User: Which surface of the target does this nanobody cover? The target is a PASTA domain-containing protein from Mycobacteriaceae.

Target: MKNRIAVGTIVFGASFALTAPPAMAAPPTWTMPDIRGMNLAAAEKAFTAATEGSGVKLTPVNLFGPGVVINLTNWTVCSQSPRAGGTIRAKSQPAVGVNRPNKC

Starting nanobody: EVQLVESGGGLVQAGGSLRLSCAASGSISRIIASRWYRQAPGKQRELVASITSSGRTYYVDSVKGRFTISRDNAENTLYLQMNSLKPEDTAVYYCWDFISSDETSYYWGQGTQVTVSS

Co-folded model of the target and the binder:
């Protein structure tokens, strides 16, 4: 998230103005790395580093069959959300579409 | 945000056909992939079919040859044509979209009931 202070409606002072925009505490945001084409295990490490160990989870989805993603080293990132350079917040639900190596 | 609404479910005799629709509305940027899942009572939700933005499809073996997934990108609508329906196809069917977003990357529909009688 951009560093702004959120405000509900509205209290001022100055001789005392009666409305304030919400004061926004600026919770941290992070930038989505470009992880397309990476081995999923490496992509998870890059994602964790980019989110500074915040606990935001990257959800892998096998878009090309029912195979469950268990061993991360067996998968390649084919697509991602957000896009590289996109914003990640604590409530974000980032995800990657994966397939077996060389199968994107 | 995005909402997915399924329709087209109902009661049908074995051997019959239904076409399910899933309309996506809201702030839709780019749909990366779409899926149909189903859940029979007391069972876990299972994948039925998927389609990617490039048009690649996947079907579980139990529906291959009988079901066809398709998408109308202009209308942001996902379809499942279900032919040669069997009682074991009875379930609530859910659509699922994977969408490029800084917020929520995937969305579920509310489900539509399909009941196939003997």
């Amino acid at each position: 998230m951009k560093n702004r202070i959120a405000v509900g409606t509205i209290v001022f002072g100055a001789s005392f103005a009666l409305t304030a925009p919400p004061a926004m505490a600026a919770p941290p945001t992070w930038t989505m790395p470009d992880i397309r084409g990476m081995n999923l295990a490496a992509a998870e490490k890059a994602f964790t580093a980019a989110t500074e160990g915040s606990g935001v989870k990257l959800t892998p989805v096998n878009l090309f069959g029912p195979g469950v993603v268990i061993n991360l080293t067996n998968w390649t990132v084919c697509s991602q959300s957000p896009r590289a350079g996109g914003t990640i917040r604590a409530k974000s639900q980032p995800a990657v579409g994966v397939n077996r190596p060389n199968k994107c | 945000e995005v909402q997915l609404v399924e329709s087209g479910g109902g009661l049908v005799q074995a051997g019959g056909s239904l076409r399910l629709s899933c309309a996506a509305s809201g702030s839709i940027s780019r749909i990366i992939a779409s899926r149909w899942y189903r859940q029979a009572p007391g069972k876990q939700r299972e994948l039925v079919a998927s389609i990617t933005s490039s048009g690649r499809t996947y079907y579980v073996d139990s529906v291959k040859g009988r079901f066809t997934i398709s998408r109308d990108n202009a209308e942001n609508t996902l379809y499942l044509q279900m032919n040669s329906l069997k009682p074991e196809d009875t379930a609530v069917y859910y659509c699922w979209d994977f969408i490029s977003s800084d917020e929520t990357s995937y969305y579920w529909g509310q489900g539509t009931q399909v009941t196939v009688s003997s």

Model: It covers a face of short strands and neighboring loops. Numbering each chain sequentially, the target's L63–P66 loop meets CDR1, CDR2 and the framework. CDR3 lies across target T59, V61, A95 and V96, reaching S81, R89 and Q93. All structures and binding effects here are computed, not measured. Each mutant is compared with the template, the best design so far.

User: What does S105→Q do in CDR3?

Model: The serine hydrogen-bonds to target S81 and the Q93 backbone. Replacing it is predicted to diminish binding sharply. Glutamine only packs on Q93, and binder D102 and E103 lose contacts too, so its length may displace the loop.

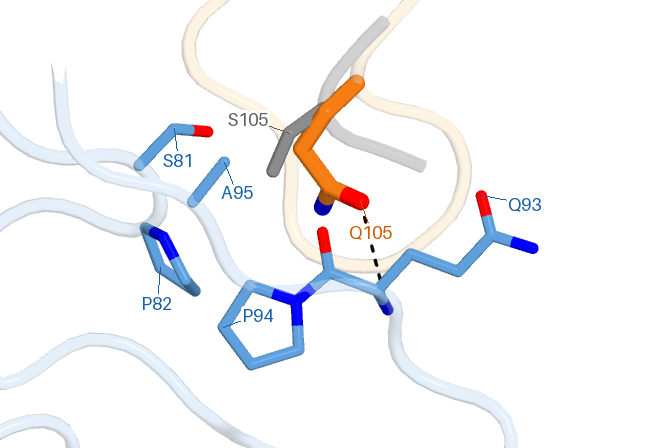
S105→Q near target S81 and Q93, with the old side chain gray, the new one orange and target residues blue. The close-ups each come from a single predicted structure, whose polar contacts are dashed; the text follows the consensus of the predictions, so the two can differ.

User: And S50→D, in CDR2?

Model: S50 hydrogen-bonds to the backbone of target L63. The mutant is predicted to bind far worse. Aspartate finds no steady partner, and neighboring contacts shift. A carboxylate is probably ill-suited beside backbone carbonyls and hydrophobic side chains.

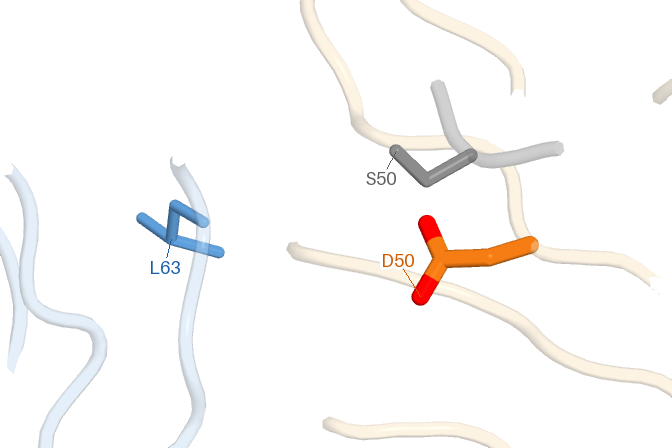
S50→D beside target L63.

User: What about E103→D?

Model: This CDR3 glutamate forms a salt bridge with target R89 and pairs backbone to backbone with Q93. Predicted binding is essentially unchanged, so the template stays. Aspartate keeps both interactions, suggesting either acid can reach.

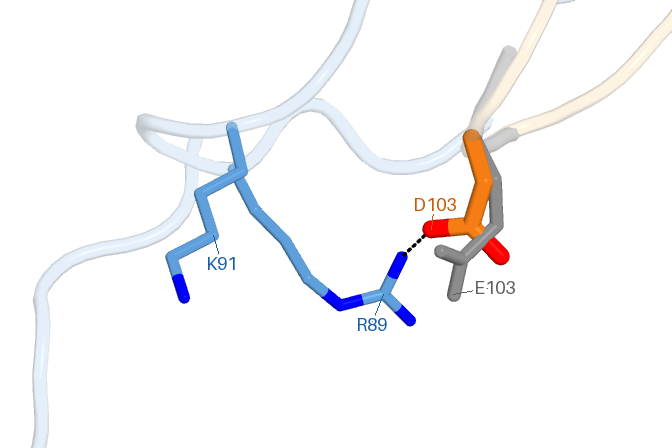
E103→D with target R89 and K91.

User: Next door, D102→Q?

Model: D102 packs on target T87, and its backbone hydrogen-bonds to S92. The calculation disfavors the mutation. Glutamine keeps both contacts, so they don't explain the result, though the lost charge might matter.

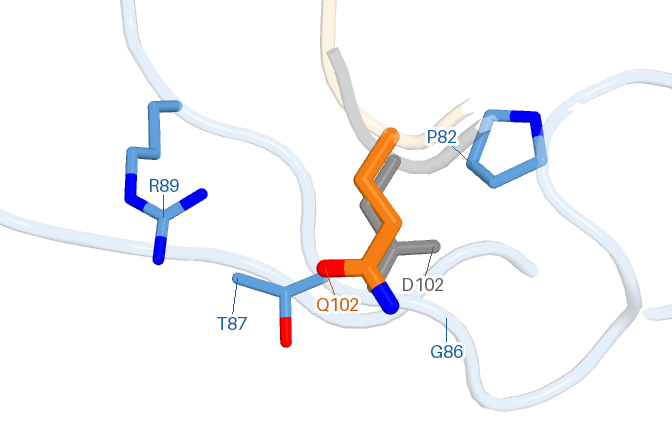
D102→Q near target T87 and R89.

User: How does S105→P fare?

Model: It removes the serine that bonds to target S81 and Q93. This is predicted to boost binding, and the mutant becomes the template. Proline packs on Q93, while binder I32, F98 and S100 gain contacts and S50 and W96 lose some. Unlike glutamine, the compact ring may hold CDR3 in a suitable shape.

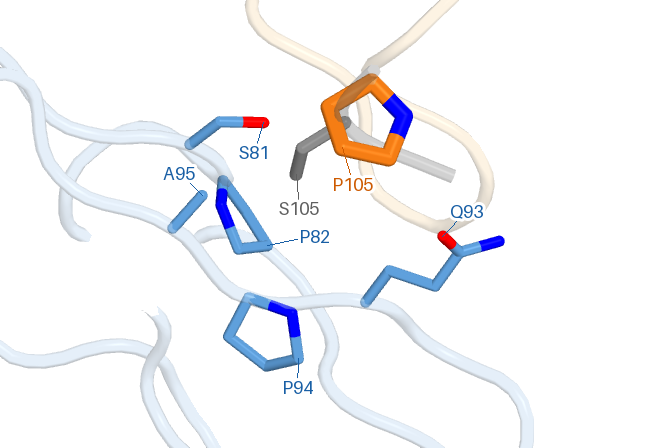
S105→P near target S81 and Q93.

User: What happens with Y106→G?

Model: In this template, the CDR3 tyrosine packs on target V61. Predicted binding is greatly reduced. Glycine makes no steady contact, and probably both uncovers a hydrophobic patch and loosens the loop.

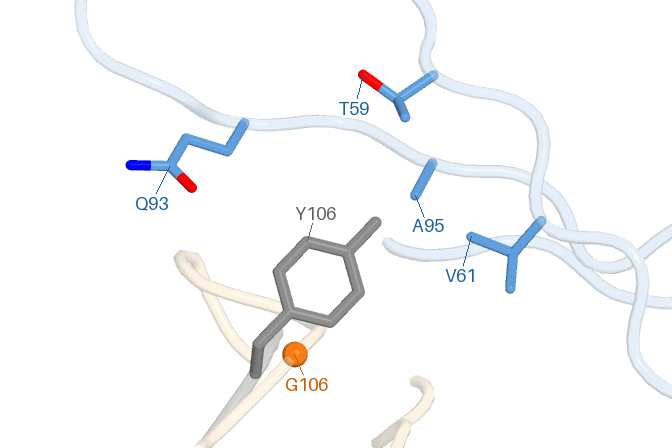
Y106→G by target T59, V61 and A95.

User: And D102→T?

Model: The aspartate still touches target T87 and S92. By the model, the mutant is less likely to bind. Threonine keeps the backbone bond to S92 but loses the T87 packing. With glutamine also disfavored, aspartate's charge or shape seems to count.

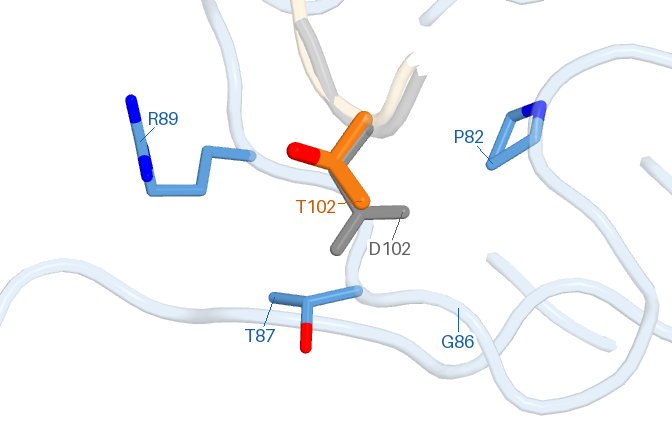
D102→T near target T87 and R89.

User: What of S50→K?

Model: S50 now only grazes target L63. Predicted binding stays about level, and the serine is retained. Lysine hydrogen-bonds to the target backbone at N62 and G65. It can donate to carbonyls, as aspartate cannot, but the cost of burying its charge may cancel the gain.

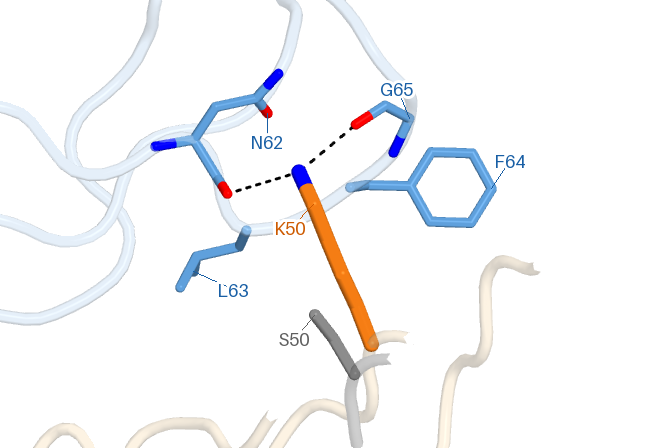
S50→K along target N62–G65.

User: What does F98→Y change?

Model: This CDR3 ring sits against target V61, L63, A95 and V96. The tyrosine mutant is strongly disfavored by the calculation. No reliable binding arrangement emerges; plausibly the hydrophobic site has neither room nor a partner for a hydroxyl.

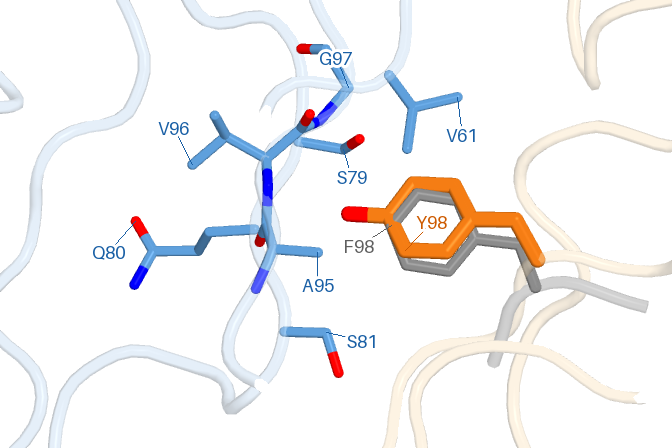
F98→Y among target V61, A95 and V96.

User: Two together: A33→L/Y106→G?

Model: A33, in CDR1, rests on target L63, and Y106 on V61. The pair is predicted to bind much worse. The model cannot place the nanobody with confidence. Y106→G was already damaging alone, so this says little about leucine.

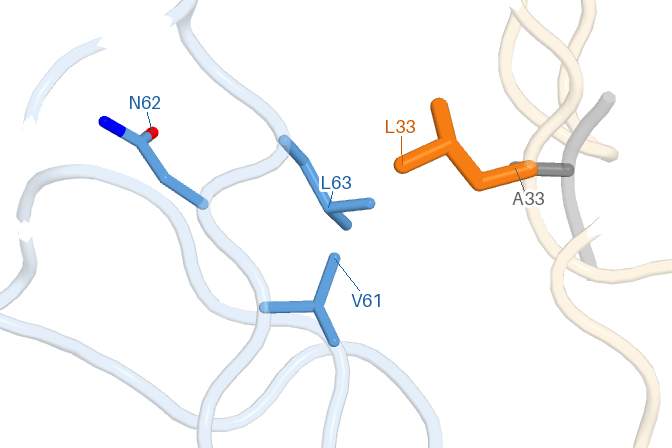
A33→L near target V61, N62 and L63.

User: And I32→V/S101→I?

Model: I32, in CDR1, packs on target S79, while the S101 backbone bonds to S81. Predicted binding is heavily reduced, and the complex is too uncertain to read contacts from. A branched residue at 101 might distort CDR3, but the two effects cannot be separated.

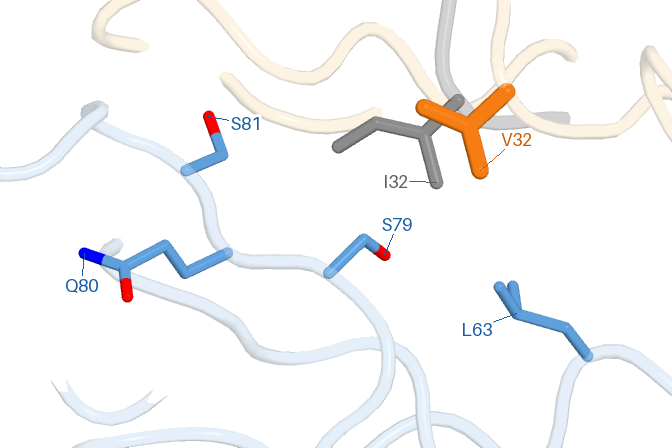
I32→V near target L63 and S79.

User: How about E103→P?

Model: Here the glutamate makes salt bridges with target R89 and K91, plus its backbone bond to Q93. The mutant is far less likely to bind, by the model. Proline keeps the backbone bond but loses both bridges. Although binder D102 picks up R89, position 103 appears to need an acid, or more flexibility than proline allows.

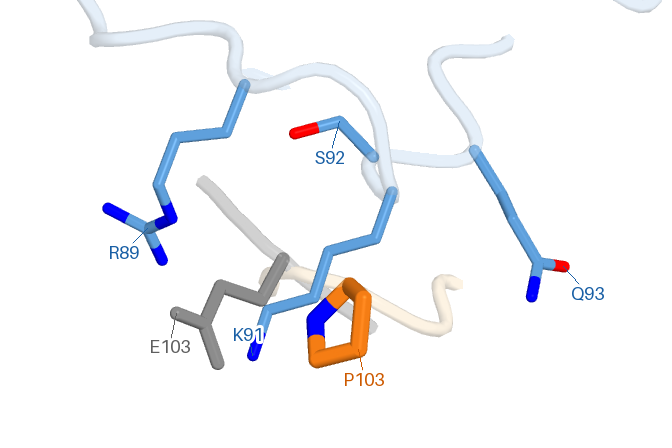
E103→P with target R89, K91 and Q93.

User: Back in CDR2, T52→I?

Model: The threonine lies against target L63 and F64. The calculation shows no real preference, so T52 remains. Isoleucine touches the same pair, and its extra hydrophobicity apparently adds little.

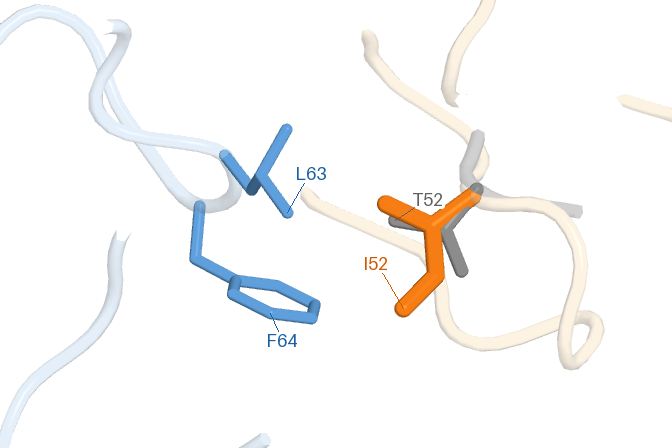
T52→I beside target L63 and F64.

User: What comes of A33→L/E103→D?

Model: A33 contacts target L63, and E103 engages R89, K91 and Q93. Predicted binding is improved, and both mutations enter the template. Leucine packs on L63, which binder F98 no longer touches; aspartate keeps R89 and Q93 but releases K91. Since E103→D was neutral earlier, fuller packing by leucine is a plausible cause, though A33→L alone is untested.

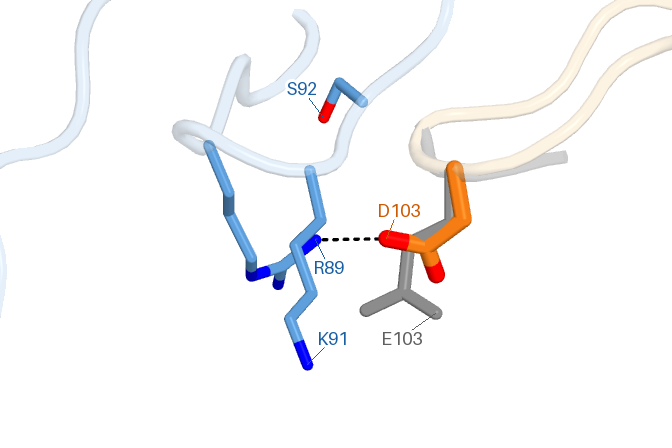
E103→D with target R89, K91 and S92.

User: And Y106→F?

Model: The tyrosine leans on target V61. Removing its hydroxyl is favored by the calculation, making this the new template. Phenylalanine packs on T59, V61 and A95, and binder R30 gains a hydrogen bond to the target's Q80 backbone. The less polar ring probably settles more fully onto this patch.

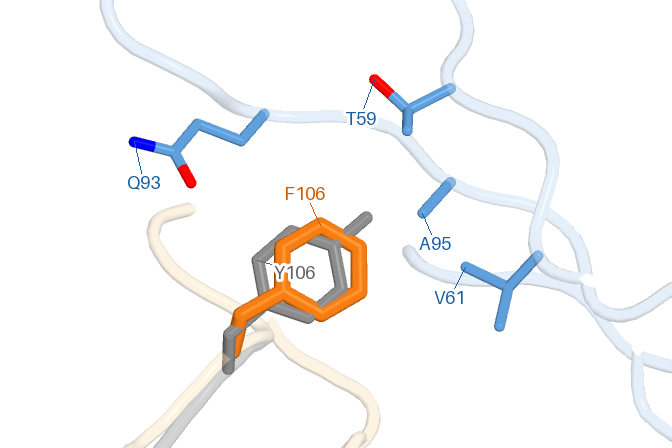
Y106→F by target T59, V61 and A95.

User: What does S100→Q do?

Model: This CDR3 serine only brushes target Q80–R83. Predicted binding is about the same, leaving the template as it is. Glutamine packs on S81 and R83 and bonds to the Q80 backbone, but binder R30 loses its own bond there, which may make it an even trade.

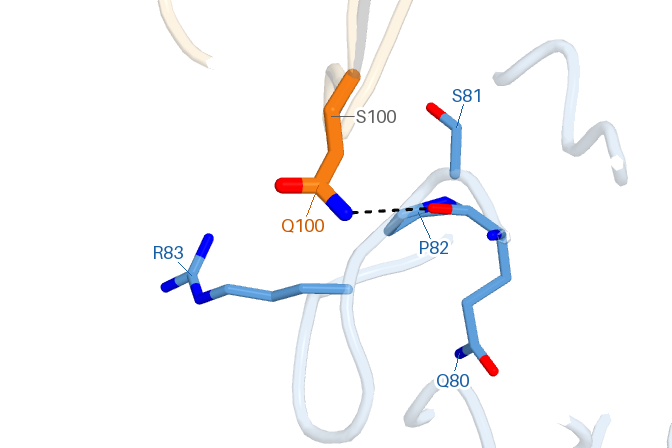
S100→Q along target Q80–R83.

User: How does I32→V/I99→Q fare?

Model: I32 packs on target S79, and I99, in CDR3, hardly reaches S81. Together the mutations are predicted to diminish binding. The new residues make similar contacts, but binder R30 loses target Q80, and D102 loses contacts with G86 and T87. The loops may shift, though neither mutation can be singled out.

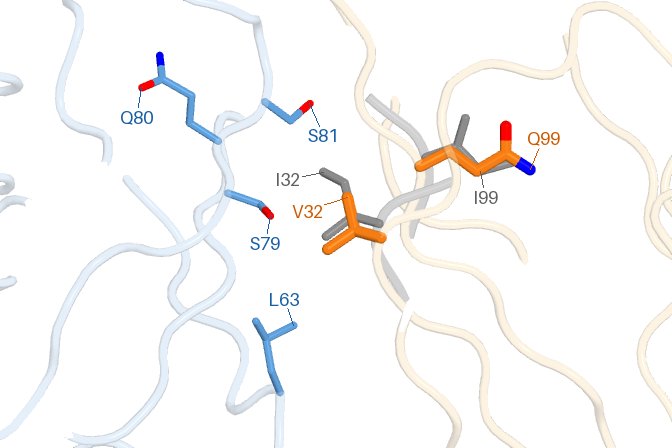
I32→V/I99→Q near target S79, Q80 and S81.

User: And S100→N/F106→N?

Model: S100 skims target Q80–R83, while F106 covers T59, V61 and A95. This mutant is predicted to bind far worse. N100 packs and hydrogen-bonds at target R83, but N106 has no stable contact. Losing the ring is the likelier cause, given glycine's effect there, although neither mutation is isolated.

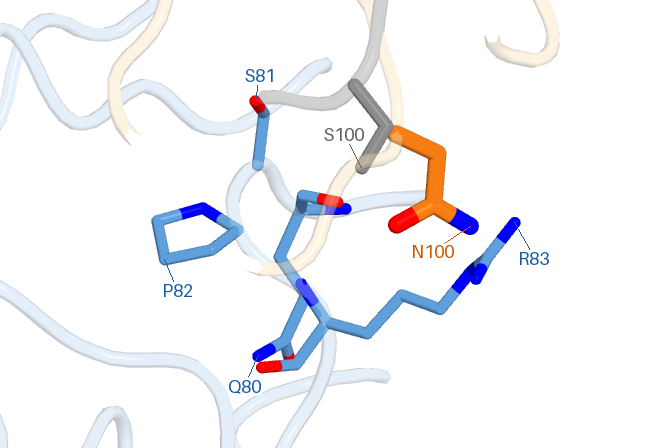
S100→N along target Q80–R83.

User: Which design is best overall?

Model: The one carrying A33→L/E103→D/S105→P/Y106→F. It is predicted to bind far better than the start, with a confidently modelled interface.

Final nanobody: EVQLVESGGGLVQAGGSLRLSCAASGSISRIILSRWYRQAPGKQRELVASITSSGRTYYVDSVKGRFTISRDNAENTLYLQMNSLKPEDTAVYYCWDFISSDDTPFYWGQGTQVTVSS

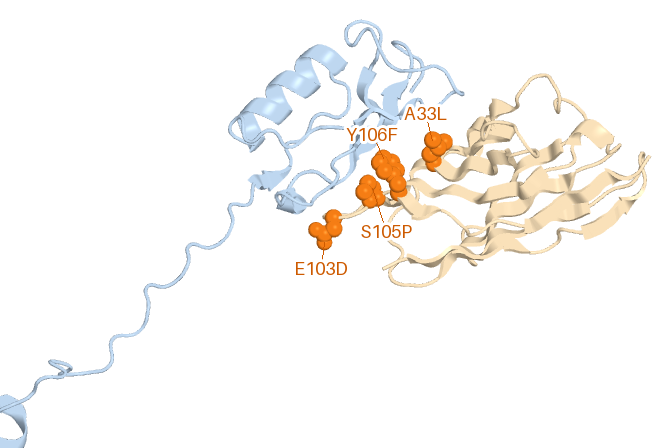
The final complex, with the target pale blue, the binder pale orange and the side chains that differ from the start as orange spheres.

User: So what does this target want from a binder?

Model: The predictions favor hydrophobic cover for its strands, with phenylalanine at binder 98 and 106 over target V61 and A95. Leucine at 33 appears to suit target L63, while binder R35, L47 and Y58 hold the N62–P66 stretch throughout much of the start's and final design's shared footprint.

Further along CDR3, they favor aspartate at 102 against target T87, an acid at 103 facing R89, and proline at 105 against Q93. Backbone hydrogen bonds from binder 101–103 to target S81, S92 and Q93 complete this edge.

The calculation disfavors tyrosine at 98, losing the ring at 106, glutamine at 105, aspartate at 50, and the neutral replacements tried at 102 and 103. Lysine at 50, isoleucine at 52 and glutamine at 100 are tolerated, but bring no predicted gain even where they add contacts.